The target was the flagella cluster protein from Halobacteria, or possibly one domain of it.

Target sequence: MDIDTEELRASLTPREENEAIKSYQNTVSVACPACGEPFDDLVVCKQNPTSLDLSKRLDLCVGVDDDKAYIFTHS

Starting nanobody, numbered sequentially along the chain: EVQLVESGGGVVQPGGSLRLSCAASGSTVRNNVLAWYRQAPGKQRELVALILRSGTLASADSVKGRFTISRVNAKDTVYLQMNSLRPEDTALYYCYMLEKRGDIYSDYWGQGTLVTVSS

The predicted pose of the binder on its target:
Amino acid sequence: MDIDTEELRASLTPREENEAIKSYQNTVSVACPACGEPFDDLVVCKQNPTSLDLSKRLDLCVGVDDDKAYIFTHS
Amino acid sequence: EVQLVESGGGVVQPGGSLRLSCAASGSTVRNNVLAWYRQAPGKQRELVALILRSGTLASADSVKGRFTISRVNAKDTVYLQMNSLRPEDTALYYCYMLEKRGDIYSDYWGQGTLVTVSS
Repeated sequence: MDIDTEELRASLTPREENEAIKSYQNTVSVACPACGEPFDDLVVCKQNPTSLDLSKRLDLCVGVDDDKAYIFTHS
Repeated sequence: EVQLVESGGGVVQPGGSLRLSCAASGSTVRNNVLAWYRQAPGKQRELVALILRSGTLASADSVKGRFTISRVNAKDTVYLQMNSLRPEDTALYYCYMLEKRGDIYSDYWGQGTLVTVSS
């Protein structure tokens, strides 16, 4: 993923963190680096592999940086 | 040692204005990420406004058009101009810096300044 991930995270509102993930809410309409549309949430996977339970159907854009998956959700 | 010290908080009526200041020492505001966050009682901390290393500005949808972040590099100071204040803007406001030195990132937080919007 060809972006500064530390700066990306600094532009988002942190939400949940556990051993498997850290999630962020996009409250400032930052554009998704994959599709160019604003995303709703970013989930950074802290483990490899990581299992995610989604409560609803979402469109996802996925990037990899420093061996971590970055999952951008769109509704 | 990097320190961020906020000031300018207070009590103001709805529709009023305040200007928050954040003085940085031990680092510079030039070419670093600068932001204001806020936390209302019983709520999670949320991003209010930021300046990216590129100089690009962004703000939360809830404050767009009302709050403006800025910086003065010569003073190593970050500001948040808050206009048209509403009771829901009541919160503890924190200054934040993401400092990049070479390939190393460090984040720093201020202690916060309280803004109360009430009649």

Every structure and every verdict on binding below came from computation, and none was measured in an experiment.

Trial 1 introduced S59D in the nanobody's CDR2 and L98Y in its CDR3, and the pair scored below the starting design. Neither version could be placed on the target with confidence, so there were no reliable contacts to explain the drop. The starting design remained the current lead.

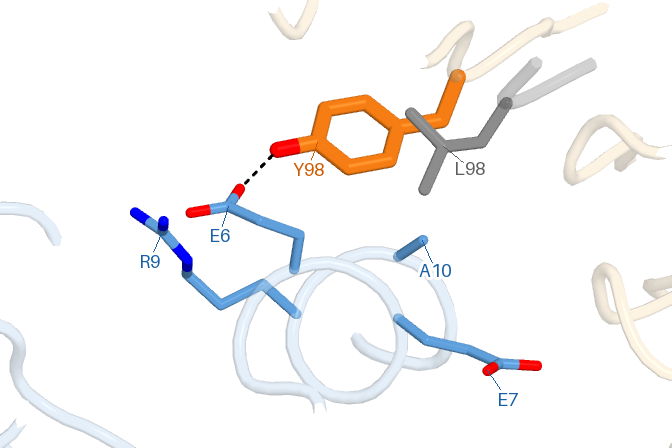
L98Y near target E6, E7, R9 and A10, with the old side chain in gray, the new one in orange and the target's residues in blue. In every panel, a dashed line is a polar contact in that particular model; the description keeps to bonds found in a majority of the models.

Trial 2 combined L50I in CDR2 with Y105S in CDR3 and was predicted to improve binding. A credible binding mode now appeared, in which I50 rested against A10 and S11 of a target helix and the hydroxyl of S105 formed a hydrogen bond with target E6. Either mutation could have been responsible, and both were carried forward in the current lead.

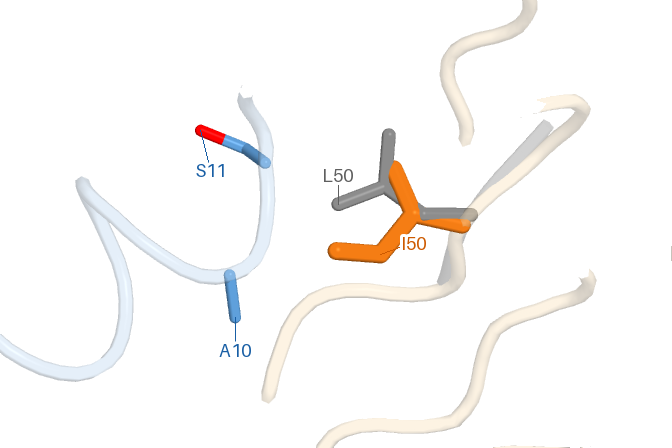
L50I beside target A10 and S11.

Trial 3, with R53K in CDR2 and L98K in CDR3, was far inferior by the score. In the current lead, R53 formed salt bridges with target D4 and E7 and a backbone hydrogen bond with E7, while L98 lay against target E6. The variant had no dependable placement. Lysine keeps arginine's charge but lacks its broad, flat guanidinium group, which may have mattered, although the loss of the leucine could also have been to blame.

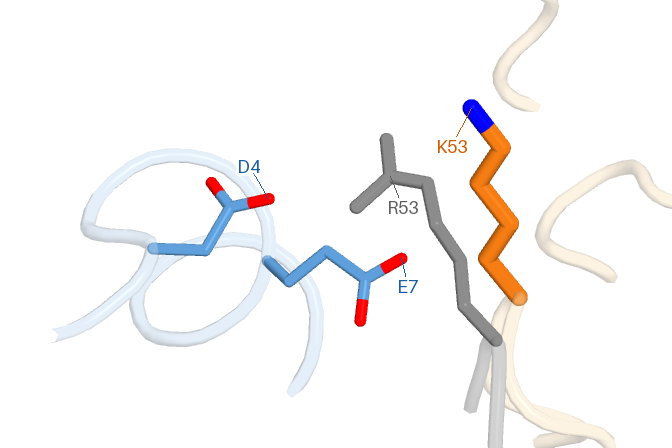
R53K with target D4 and E7.

Trial 4 paired R53Y with L98K and was expected to reduce affinity sharply. Tyrosine could not replace the salt bridges to target D4 and E7, and the binding mode again became uncertain. Because L98K was present in both this trial and the previous one, the two positions could not be judged separately.

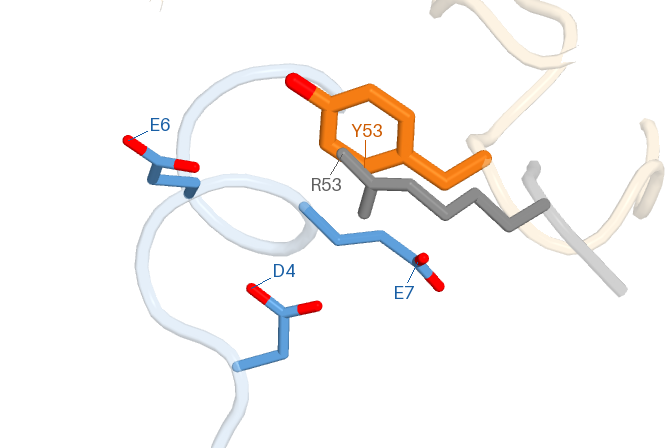
R53Y near target D4, E6 and E7.

In trial 5, L52Q in CDR2 and L98W in CDR3 were together predicted to stabilize the complex. L52 had leaned on target E7, whereas Q52 used its amide to hydrogen-bond with target S11. At position 98, leucine had reached only target E6, but the broad tryptophan ring covered E6, E7 and A10. Glutamates have nonpolar stems as well as charged tips, and a ring can lie across those stems.

The rest of the interface shifted too. Framework residues R45 and L47 gained backbone hydrogen bonds with target R15 and T27, respectively, and L47 settled against target L12. Nanobody Y37 and Q44 gave up hydrogen bonds to the backbone of target A10 and R15, and I50 lost touch with A10. The double mutant became the current lead.

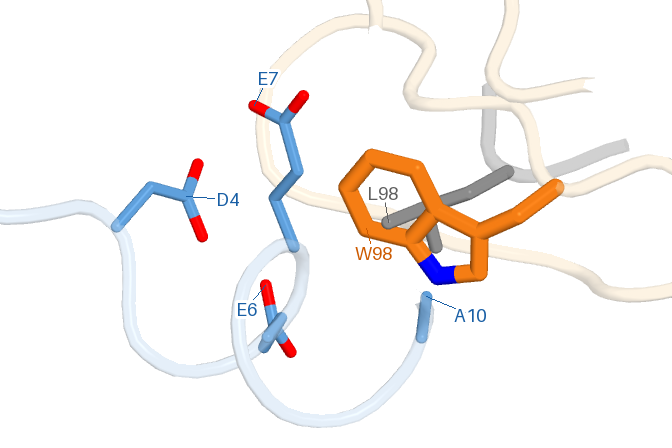
L98W alongside target D4, E6, E7 and A10.

Trial 6 made N32S in CDR1 along with W98Y, and it scored far below the current lead. N32 had no stable contact with the target, while W98 spanned target E6, E7 and A10. That made the smaller, more polar ring the likelier reason the variant could not be positioned reliably, though an indirect effect of N32S was possible.

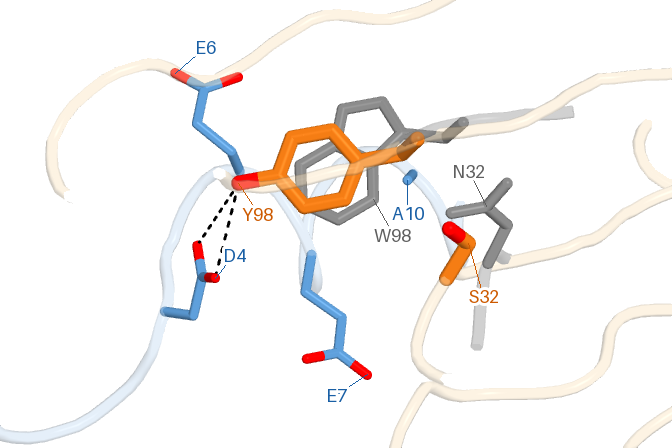
W98Y and N32S, shown with target D4, E6, E7 and A10.

Trial 7 tested W98R alone, which was predicted to impair binding severely. Arginine might seem a natural partner for target E6 and E7, yet no convincing binding mode survived. The inference was that this position needed a wide, mostly nonpolar surface more than a complementary charge.

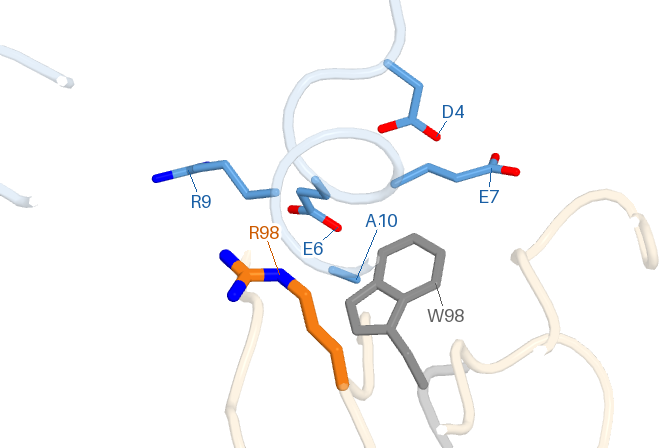
W98R near target D4, E6, E7, R9 and A10.

Trial 8 brought together V33N in CDR1 and R53K, and was predicted to destabilize the complex greatly. Both original side chains had pressed against target E7, and R53 had also supplied the salt bridges to target D4 and E7. The variant's placement was uncertain, and the costs of a polar residue at 33 and a lysine at 53 could not be disentangled.

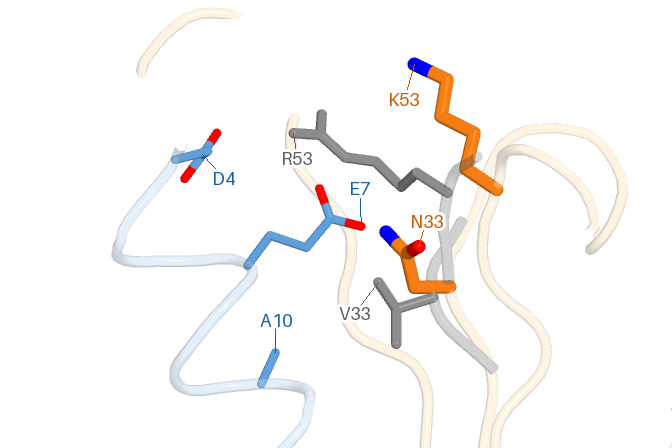
R53K and V33N near target D4, E7 and A10, with the variant laid onto the earlier design's pose.

Trial 9, combining V33L and S59Y, was superior by the score. Valine had touched only target E7, while the longer leucine reached A10 as well. Position 59 merely grazed the target loop at T27 and V28, whether it held serine or tyrosine. The contacts pointed toward leucine filling space along the helix, but did not prove it was the cause. Both mutations entered the current lead.

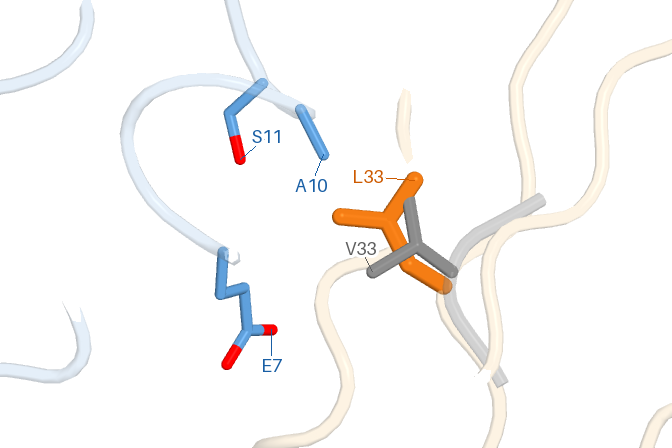
V33L beside target E7, A10 and S11.

Trial 10 made the single CDR3 mutation D103S, which scored about level with the current lead. Neither side chain held a steady contact with the target, consistent with a position where removing a negative charge mattered little. D103 was retained.

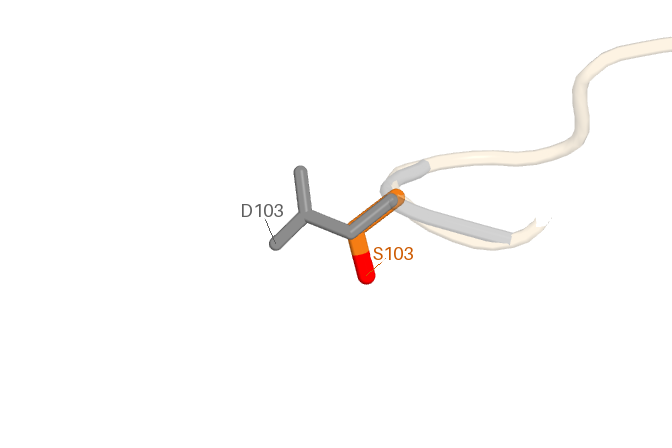
D103S, with no target residue close enough to be drawn.

In trial 11, R53N on its own was expected to reduce affinity. Asparagine preserved the backbone hydrogen bond and the close fit with target E7, but this short, neutral side chain lost the salt bridges to target D4 and E7. With nothing else mutated, this was the clearest evidence that those charge pairs contributed.

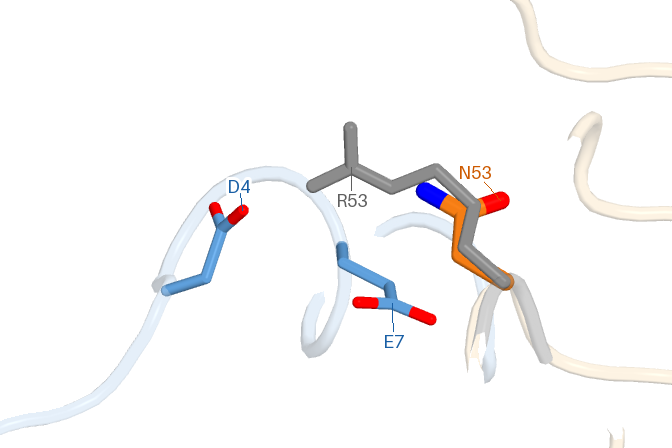
R53N with target D4 and E7.

Trial 12 restored two starting residues through W98L and S105Y, and proved far inferior by the score. Leucine touched only target A10, giving up tryptophan's coverage of E6 and E7. Y105 did more than the serine, which had only brushed target E6: it lay against E6 and hydrogen-bonded with target D4. Nanobody Y96 also gained contact with target A10, and Y37 a hydrogen bond to that residue's backbone.

However, R53 lost its salt bridge to target D4, and CDR3 residue K100 lost those to D4 and E6. The new contacts apparently could not make up for the missing ring and charge pairs.

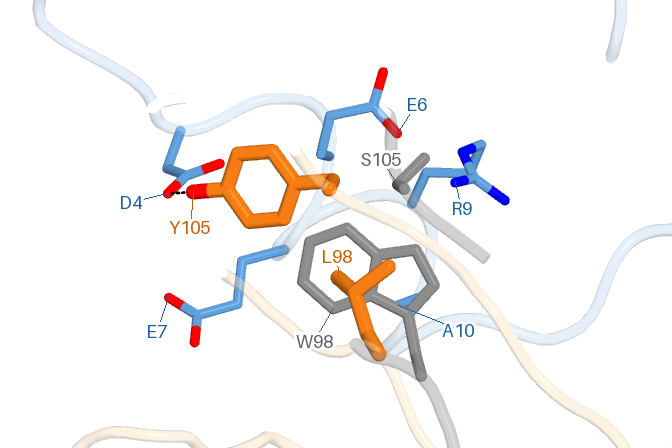
W98L and S105Y near target D4, E6, E7, R9 and A10.

Trial 13 joined R53Y to Y96I in CDR3 and was predicted to impair binding heavily. Y96 had made only glancing contact with target A10, whereas R53 had engaged both D4 and E7. The variant had no trustworthy placement. Losing the arginine was the more obvious explanation, though Y96I may have contributed.

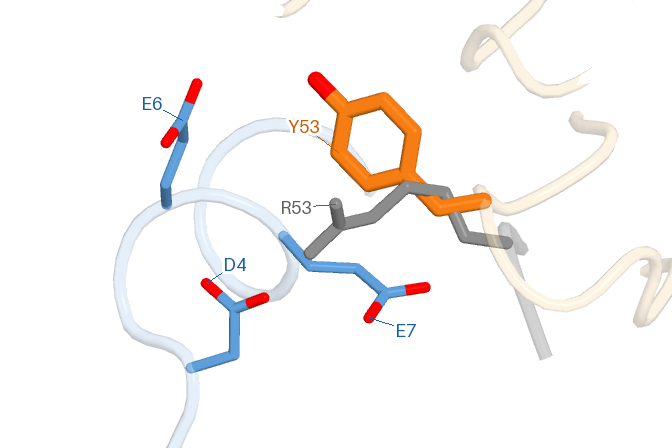
R53Y shown with target D4, E6 and E7.

Trial 14 introduced L33K and, in CDR2, A58G, and scored far below the current lead. L33 had fitted against target E7 and A10, and A58 against target V28. One mutation put a charge into a snug contact, while the other removed a methyl group and allowed the backbone more freedom. Either could explain why a clear binding mode was lost.

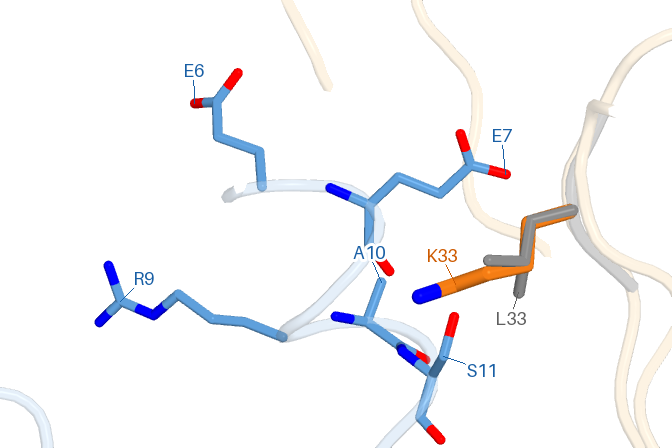
L33K near target E6, E7, R9, A10 and S11, with the variant laid onto the earlier design's pose.

In trial 15, L33V and the CDR2 mutation S54H were expected to reduce affinity substantially. Valine kept the contact with target E7 but fell short of A10. S54 had skimmed target E7, and histidine found no lasting partner. This agreed with a preference for leucine at 33, although these modest contact changes did not fully explain so large a drop.

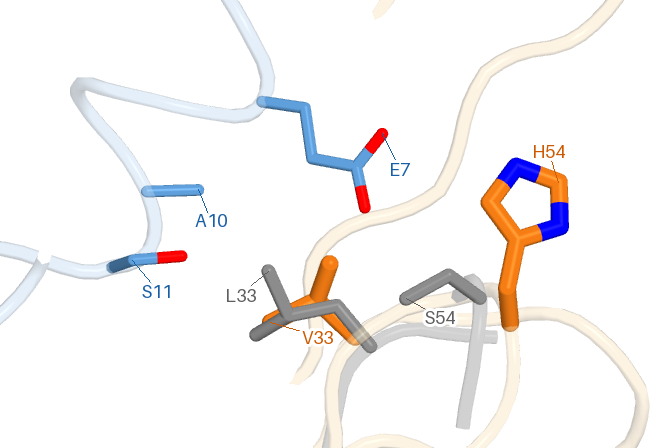
L33V and S54H, shown with target E7, A10 and S11.

Trial 16 combined L33F with Y59H and was predicted to destabilize the complex markedly. Phenylalanine added target S11 to leucine's contacts with E7 and A10, while H59 stayed at the fringe of target T27 and V28. Elsewhere, nanobody D61 gained a backbone-to-backbone hydrogen bond with target T27. Against that, Y37 lost its hydrogen bond to the backbone of target L12, Q44 its contact with target R15, and R45 its backbone hydrogen bond with R15. The bulky ring may have nudged the framework out of position, but its effect was not isolated.

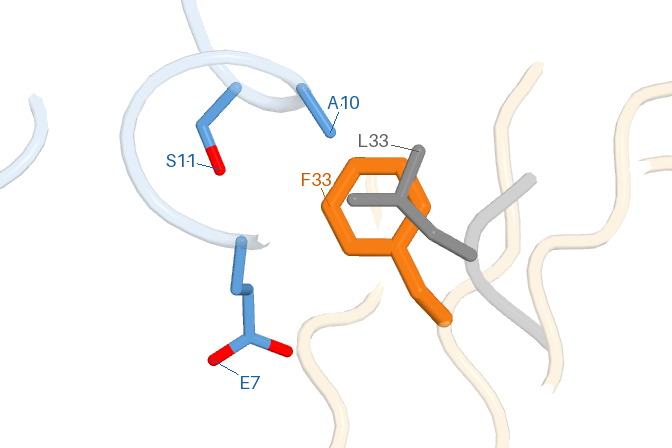
L33F beside target E7, A10 and S11.

Trial 17 made I50L alone, a return to the starting residue, and was predicted to improve binding. Both isomers rested on target S11, but with leucine in place, nanobody L33 reached S11 too. Leucine branches farther from the backbone than isoleucine, which may have let the surrounding side chains settle more closely. This variant became the current lead, and its success suggested that Y105S had been the useful half of trial 2.

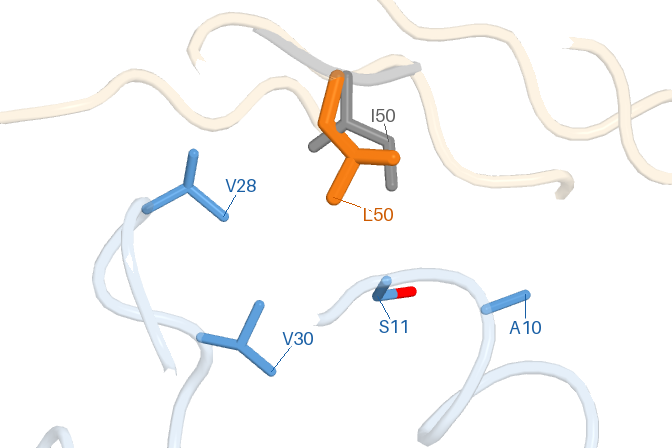
I50L near target A10, S11, V28 and V30.

The trial 17 design was the best overall. It carried V33L, L52Q, S59Y, L98W and Y105S, scored far above the starting nanobody and had a confidently predicted interface.

Final sequence: EVQLVESGGGVVQPGGSLRLSCAASGSTVRNNLLAWYRQAPGKQRELVALIQRSGTLAYADSVKGRFTISRVNAKDTVYLQMNSLRPEDTALYYCYMWEKRGDISSDYWGQGTLVTVSS

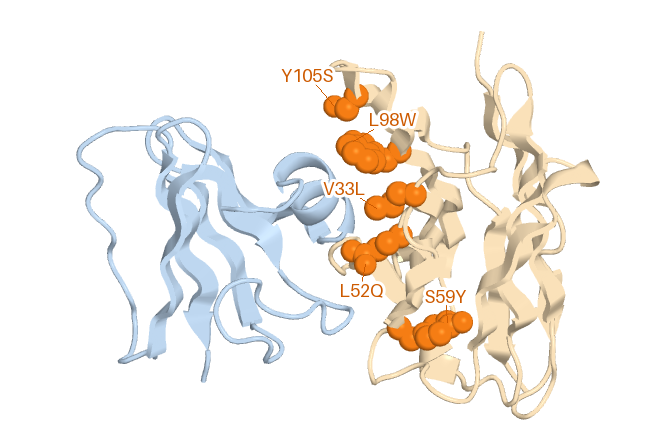
The whole final complex, with the target in pale blue, the nanobody in pale orange and the side chains that differ from the start as orange spheres.

For this target, the predictions favored a binder that covered the short helix and paired positive charges with the acidic residues at its start. The cover came from tryptophan at nanobody position 98, over target E6, E7 and A10, and from medium-sized aliphatic leucines at 33 and 50, with Q52 offering a hydrogen bond to target S11. The charges came from R53, facing target D4 and E7, and K100, facing D4 and E6. Framework residues Y37, Q44, R45 and L47 extended the interface along target L12, T13 and R15, largely through backbone hydrogen bonds and close packing, while L47 and A58 met target V28. K100 and these framework residues were never mutated, so their roles rested on modelled contacts alone.

The predictions argued against replacing R53 or W98, even with a positive charge at 98. More tentatively, since they came in pairs with other mutations, they disfavored polar, shorter or bulkier residues at 33 and a return to tyrosine at 105. Above all, they favored extra contact with the helix only when the salt bridges and the framework's hold on the target stayed intact.